# Side-chain preferences of a minibinder modelled against PncC

The starting design was a 64-residue minibinder of three helices, modelled against the PncC protein from Alphaproteobacteria. Its first and third helices lay against a target helix and the neighbouring strand and loop. All structures and binding outcomes described here were computed, and none was tested by experiment.

Target sequence: MTLLEDATRKGLTIATAESCTGGMVAAALSDPAGASAMFLWGVVTYSNAAKVDLLGVRPETLERVGAVSEEVAEEMARGARGRSGADIAVAITGIAGPGGSDHKPEGRVCFGLATRDGCTKETVEFGALGRALVRAAARDHALSLLSRAVTSAQ

Starting binder sequence: SEEAEKTLRFLYLLAEEAMKKGFTYEEWEEIVKTVLEKNLKDKELAEKILKAMMNVFKTWKKQQ

Computed backbone of the complex, before any changes:
Amino acid sequence: MTLLEDATRKGLTIATAESCTGGMVAAALSDPAGASAMFLWGVVTYSNAAKVDLLGVRPETLERVGAVSEEVAEEMARGARGRSGADIAVAITGIAGPGGSDHKPEGRVCFGLATRDGCTKETVEFGALGRALVRAAARDHALSLLSRAVTSAQ
Amino acid sequence: SEEAEKTLRFLYLLAEEAMKKGFTYEEWEEIVKTVLEKNLKDKELAEKILKAMMNVFKTWKKQQ
């Protein structure tokens, strides 16, 4: 059963908050016909200012731990869920490369997943796969998080 | 490359099934190696993808 089929059957909606993936998750979610039944809303917050302005990420969190952090990913996911009205929101913030940034390595990607049950967060170290593959891996990981969230929902 | 991206997508779908079926790390590693050997000629990239997919599996195993 596809994500779209499962989400549509359960009446569940999805929003995205992307950074390093640049809209790739939203593109994947909107690709199948009928996607509007599931996919409500997506934003690409490629700068820290955009994270604050569009998602309500706190400037203090960005200053303390940086954009590539589970803390910021959680705030992005909660902000996306709240502002979109979606049942589920996934957030992605990471370092696609080339190279690392701010003492963090290439291929570190943090995810937030907000549902009615709260918000979870995780970090995946994809490693130095190169920019294109880190971005693709992050997209596929976010899609897997969404699939699991939909499967687990009543 | 387009081949590497397609292979990565396939590995993510396999990871979901492997988690559902309770595969061990050793079983997952052998599957990933087999898929990479059949689909990618770039051995250095394949090794990097293998490490990434083992990290994904480890993360998901902790959550069970």

On the binder's first helix, Ala4, Glu5, Leu8, Arg9, Tyr12 and Glu16 followed the target helix from Leu133 to Ser144. On the third, Leu45 met target Leu133, while Lys48, Ala52 and Asn55 engaged the target segment from Glu125 to Leu129. Binder Trp60 and Gln63 reached target Arg148 and its surroundings. Each step made one mutation in the working design, meaning the best binder up to that point.

## 1. Glutamate in place of Leu8

Binder Leu8, on the first helix, packed against target Ala136 and Ala137. The bottom line on glutamate here was far poorer predicted binding, and leucine stayed. The variant could not be placed reliably on the target, so its contacts were unknown. The likely cost was burying a charge against two small nonpolar side chains.

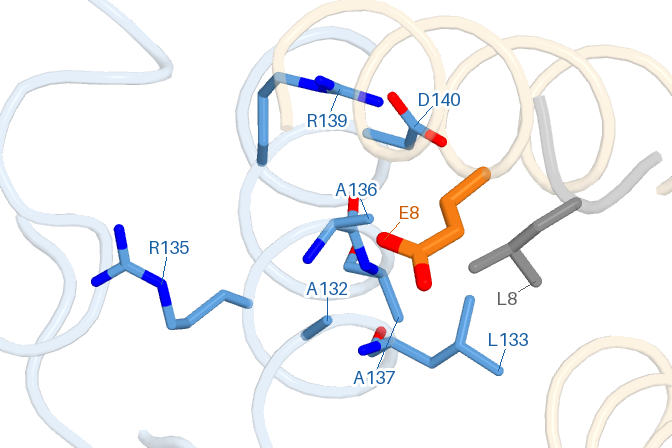
Glutamate (orange) in place of Leu8 (gray), overlaid on the earlier pose, with target residues including Ala136 and Ala137 in blue. The close-ups each come from a single predicted structure, whose polar contacts are dashed; the description keeps to bonds found in a majority of the models.

## 2. Glutamine in place of Trp60

Binder Trp60, late in the third helix, rested on target His141, Ser144 and Arg148. Against the target, glutamine was predicted to be a wash and was not adopted. It only grazed Ser144 and Arg148, suggesting that the large ring had brought little net benefit.

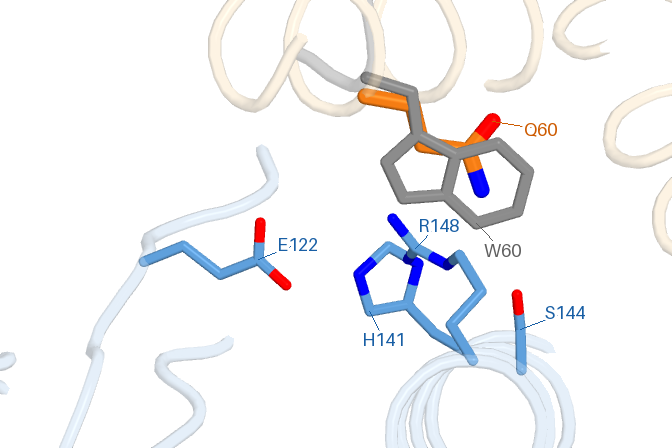
Glutamine in place of Trp60, with target His141, Ser144 and Arg148.

## 3. Histidine in place of Arg9

Binder Arg9, on the first helix, packed against target Asp140 and formed a salt bridge with it. As I read the prediction, histidine was a non-event for binding, and arginine remained. Histidine kept the packing and hydrogen-bonded to Asp140, apparently an adequate substitute for the charge pair.

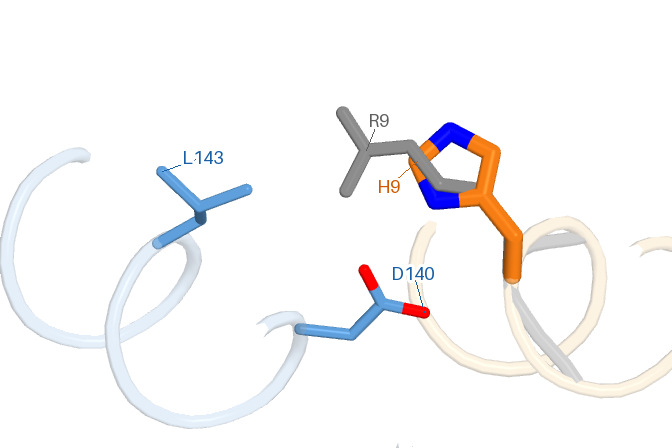
Histidine in place of Arg9, with target Asp140 and Leu143.

## 4. Isoleucine in place of Leu45

Binder Leu45, on the third helix, lay against target Leu133. Once isoleucine was introduced, the modelled interaction was preserved, and the working design stood. Isoleucine touched target Leu129 as well as Leu133, so this hydrophobic patch seemed to accept either isomer without rewarding the added contact.

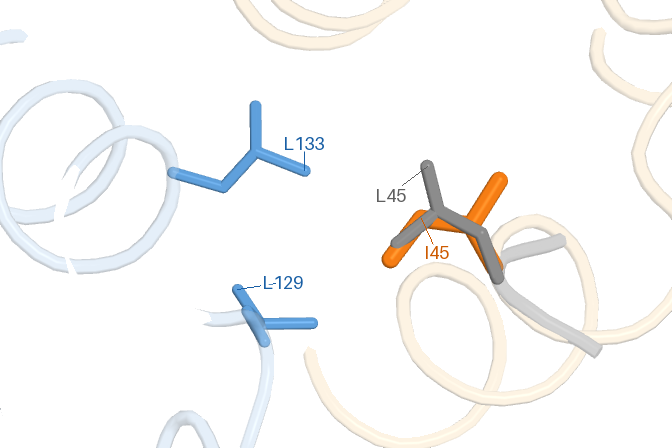
Isoleucine in place of Leu45, with target Leu129 and Leu133.

## 5. Phenylalanine in place of Tyr12

Binder Tyr12, on the first helix, packed against target Asp140 and His141 and hydrogen-bonded to the latter. The verdict on phenylalanine was improved predicted binding, and it entered the working design. The ring kept both packing partners and added target Ala137, while binder Trp60 gained a hydrogen bond to His141. Losing the hydroxyl may have let the ring settle more snugly against the target helix.

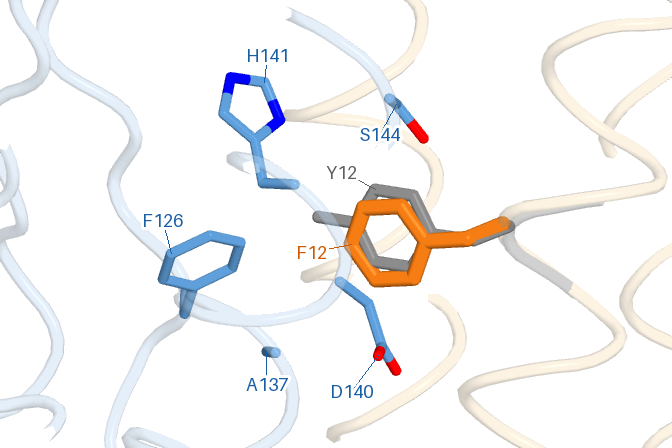
Phenylalanine in place of Tyr12, with target Ala137, Asp140 and His141.

## 6. Aspartate in place of Glu16

Binder Glu16, on the first helix, touched target Ser144 and hydrogen-bonded to it. On the target, aspartate was computed to make little difference and was set aside. The shorter acid scarcely reached Ser144, which implied that the hydrogen bond was worth little.

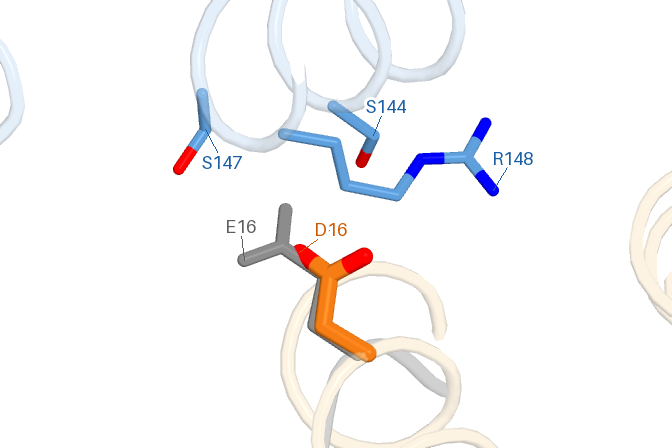
Aspartate in place of Glu16, with target Ser144, Ser147 and Arg148.

## 7. Alanine in place of Thr34

Binder Thr34 sat on the second helix, without persistent target contact. In my reading, alanine was neutral for predicted binding, and threonine was retained. Alanine made no lasting contact either, consistent with a position outside the interface.

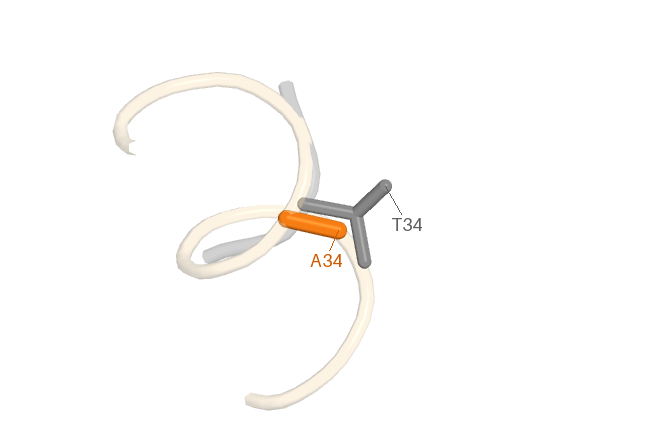
Alanine in place of Thr34, with no target residue near enough to be drawn.

## 8. Leucine in place of Phe12

Binder Phe12 covered target Ala137, Asp140 and His141. Once leucine replaced it, the predicted interaction was undermined, so phenylalanine stayed. Leucine held only Ala137, and binder Trp60 lost its hydrogen bond to target His141 and its packing against Ser144. Binder Leu8 shifted from target Ala136 to Leu133.

A new salt bridge from binder Glu5 to target Arg139 and a hydrogen bond from Trp60 to target Glu122 did not compensate. A flat ring probably spanned this surface better than a smaller, branched side chain.

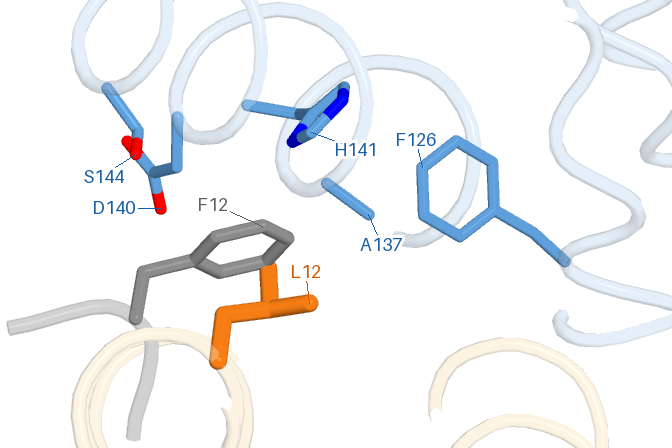
Leucine in place of Phe12, with target Ala137, Asp140 and His141.

## 9. Isoleucine in place of Lys48

Binder Lys48, on the third helix, hydrogen-bonded to the backbone of Ala128 in the target loop. The upshot of isoleucine was much poorer predicted binding, and it was discarded. Isoleucine and binder Ile49 now packed against target Leu129, while binder Ala52 lost that contact. Hydrophobic packing apparently could not replace an amine able to donate a hydrogen bond to the loop backbone.

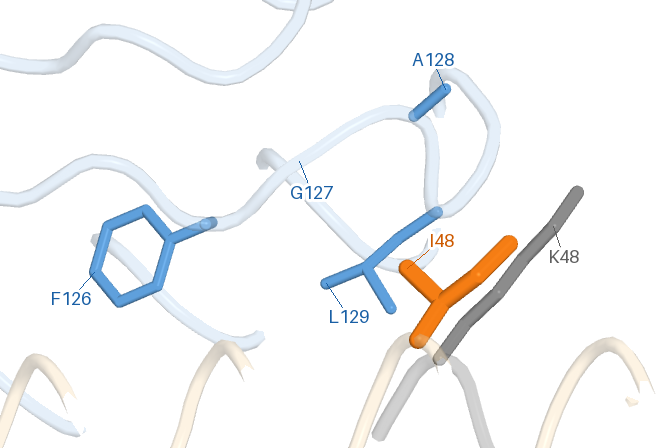
Isoleucine in place of Lys48, with target Phe126, Ala128 and Leu129.

## 10. Serine in place of Trp60

Binder Trp60 now hydrogen-bonded to target His141 and packed against His141, Ser144 and Arg148. Against the target, serine was a predicted improvement, and it joined Phe12 in the working design. Serine hydrogen-bonded to Arg148, and binder Glu16 gained packing and a salt bridge with the same arginine. Binder Gln63 lost its hydrogen bond to target Glu122.

Because glutamine had brought no gain, removing the ring was perhaps insufficient, and a short hydroxyl side chain may have suited Arg148 better. Glutamine had, however, been tried before Phe12 was present.

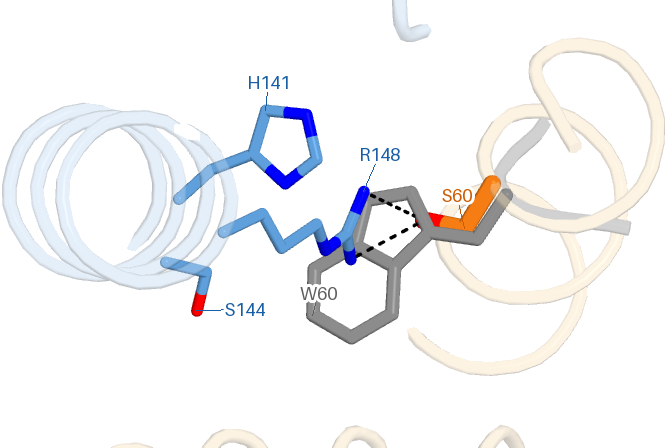
Serine in place of Trp60, with target His141, Ser144 and Arg148.

## 11. Isoleucine in place of Leu8

Binder Leu8 still rested on target Ala136 and Ala137. As I saw it, isoleucine left predicted binding about level, and leucine was kept. Isoleucine retained Ala137 and exchanged Ala136 for target Leu133. Set beside the glutamate result, this suggested that nonpolar character mattered more than exact shape.

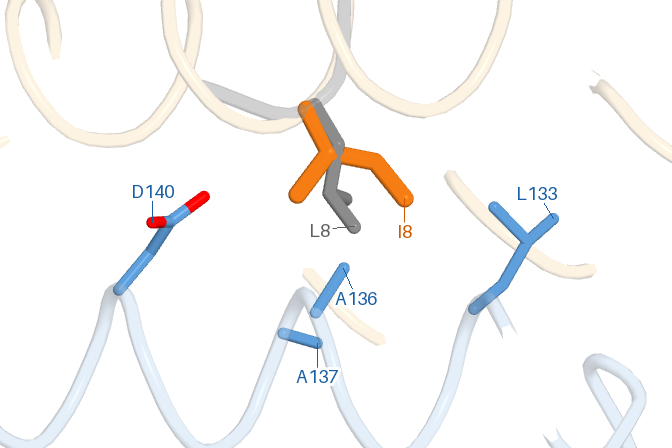
Isoleucine in place of Leu8, with target Leu133, Ala136 and Ala137.

## 12. Serine in place of Arg9

By this stage, binder Arg9 only brushed target Asp140. With serine installed, the computed interaction was about as strong as before, and the mutation was not carried forward. Serine hydrogen-bonded to target Arg139 and Asp140, while binder Glu16 lost its packing against target Arg148. These changes may have cancelled, or each may have been minor.

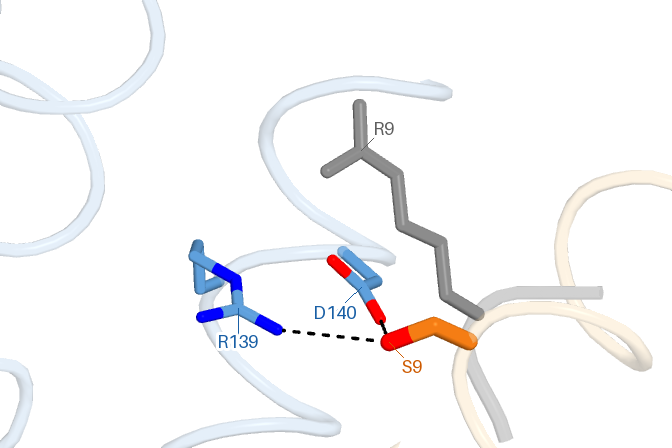
Serine in place of Arg9, with target Arg139 and Asp140.

## 13. Isoleucine in place of Ala4

Binder Ala4, early in the first helix, touched target Leu133. The net result of isoleucine was unaffected predicted binding, so alanine remained. The larger side chain still met only Leu133, and its extra bulk presumably found little more to bury.

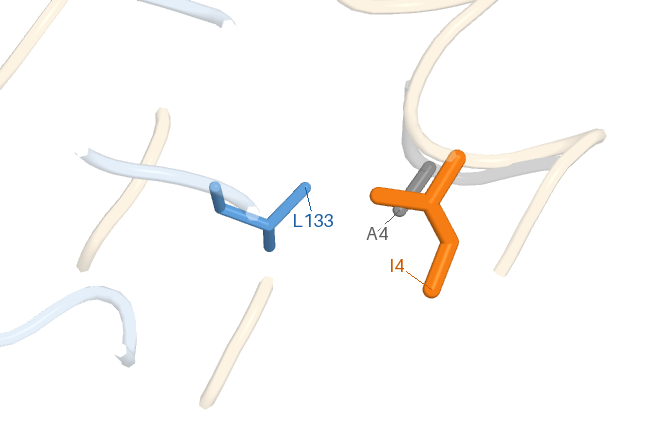
Isoleucine in place of Ala4, with target Leu133.

## 14. Histidine in place of Phe12

The ring of binder Phe12 lay across target Ala137, Asp140 and His141. On the target, histidine was a predicted impairment and was not retained. It packed against the same residues, so the contacts alone did not explain the loss. Its smaller, more polar ring may have been less favourable to bury, in keeping with phenylalanine's advantage over the more polar tyrosine.

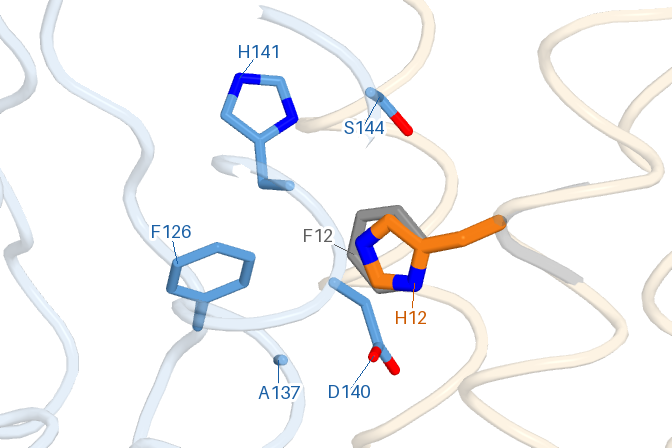
Histidine in place of Phe12, with target Ala137, Asp140 and His141.

## 15. Phenylalanine in place of Lys48

Binder Lys48 had kept its hydrogen bond to the backbone of target Ala128. I read phenylalanine as a large loss for predicted binding, and lysine stayed. The ring hardly met target Leu129, binder Leu8 lost its packing against target Ala136, and binder Arg9 came near the like-charged target Arg139. As with isoleucine, the missing backbone hydrogen bond was the likeliest cause.

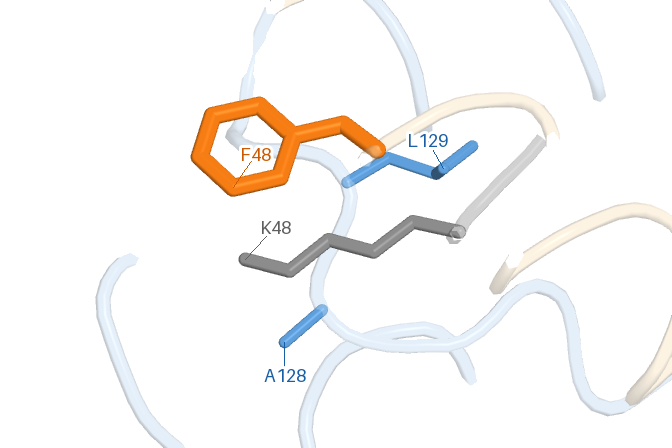
Phenylalanine in place of Lys48, with target Ala128 and Leu129.

## 16. Valine in place of Ile49

Binder Ile49, on the third helix, made glancing contact with target Leu129. Once valine was substituted, the modelled interaction held steady, and the working design was unchanged. Valine touched Leu129 just as lightly, as would be expected at the rim of an interface.

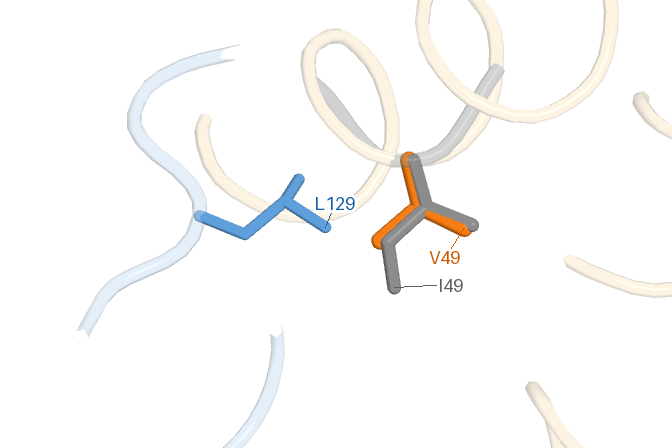
Valine in place of Ile49, with target Leu129.

## 17. Alanine in place of Glu16

Binder Glu16 packed against target Arg148 and formed a salt bridge with it. The bottom line on alanine was essentially unchanged predicted binding, and glutamate remained. Alanine had no stable target contact. The salt bridge therefore seemed dispensable, perhaps because water competed for both charges, and was unlikely to explain the gain from Ser60.

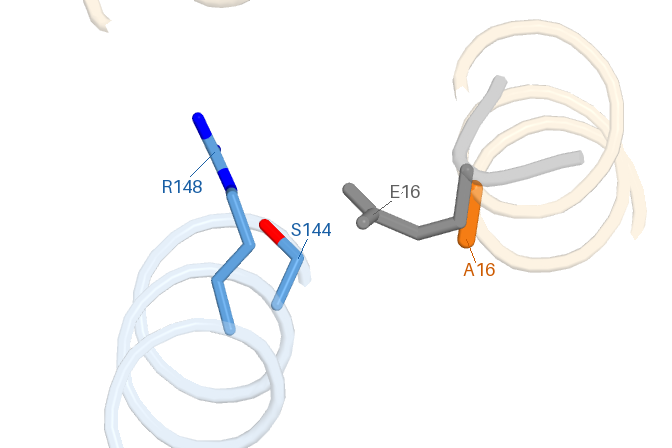
Alanine in place of Glu16, with target Ser144 and Arg148.

## The final design and the target's preferences

The best design carried phenylalanine in place of Tyr12 and serine in place of Trp60. It was predicted to bind better than the starting design, and its interface was modelled with confidence.

Final binder sequence: SEEAEKTLRFLFLLAEEAMKKGFTYEEWEEIVKTVLEKNLKDKELAEKILKAMMNVFKTSKKQQ

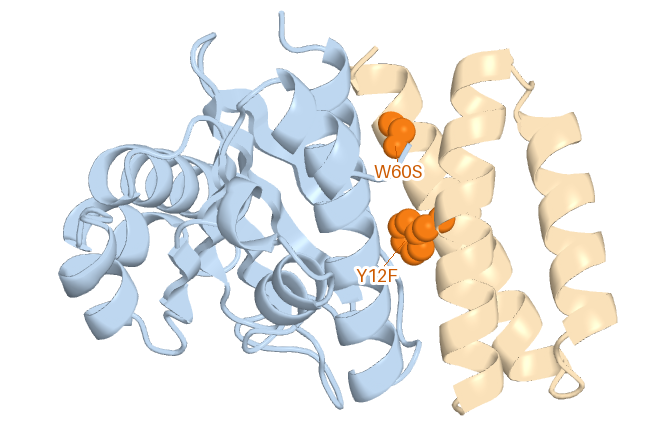
The final complex, with the target in pale blue, the binder in pale orange, and binder Phe12 and Ser60 as orange spheres.

The predictions pointed to binder positions 8, 12 and 48 as the main supports of the interface. They favoured leucine or isoleucine at 8 against target Ala137 and its neighbours, phenylalanine at 12 across target Ala137, Asp140 and His141, and lysine at 48 reaching the backbone of target Ala128. At position 60 they preferred serine, hydrogen-bonded to target Arg148, over tryptophan. Binder Glu5, Ala52, Asn55, Val56 and Thr59 also contacted the target but were never varied, while positions 4, 9, 16, 34, 45 and 49 tolerated the mutations tried without benefit.

The predictions weighed most heavily against an acidic side chain at position 8 and a hydrophobic replacement for Lys48, and less severely against an aliphatic side chain or a more polar ring at position 12.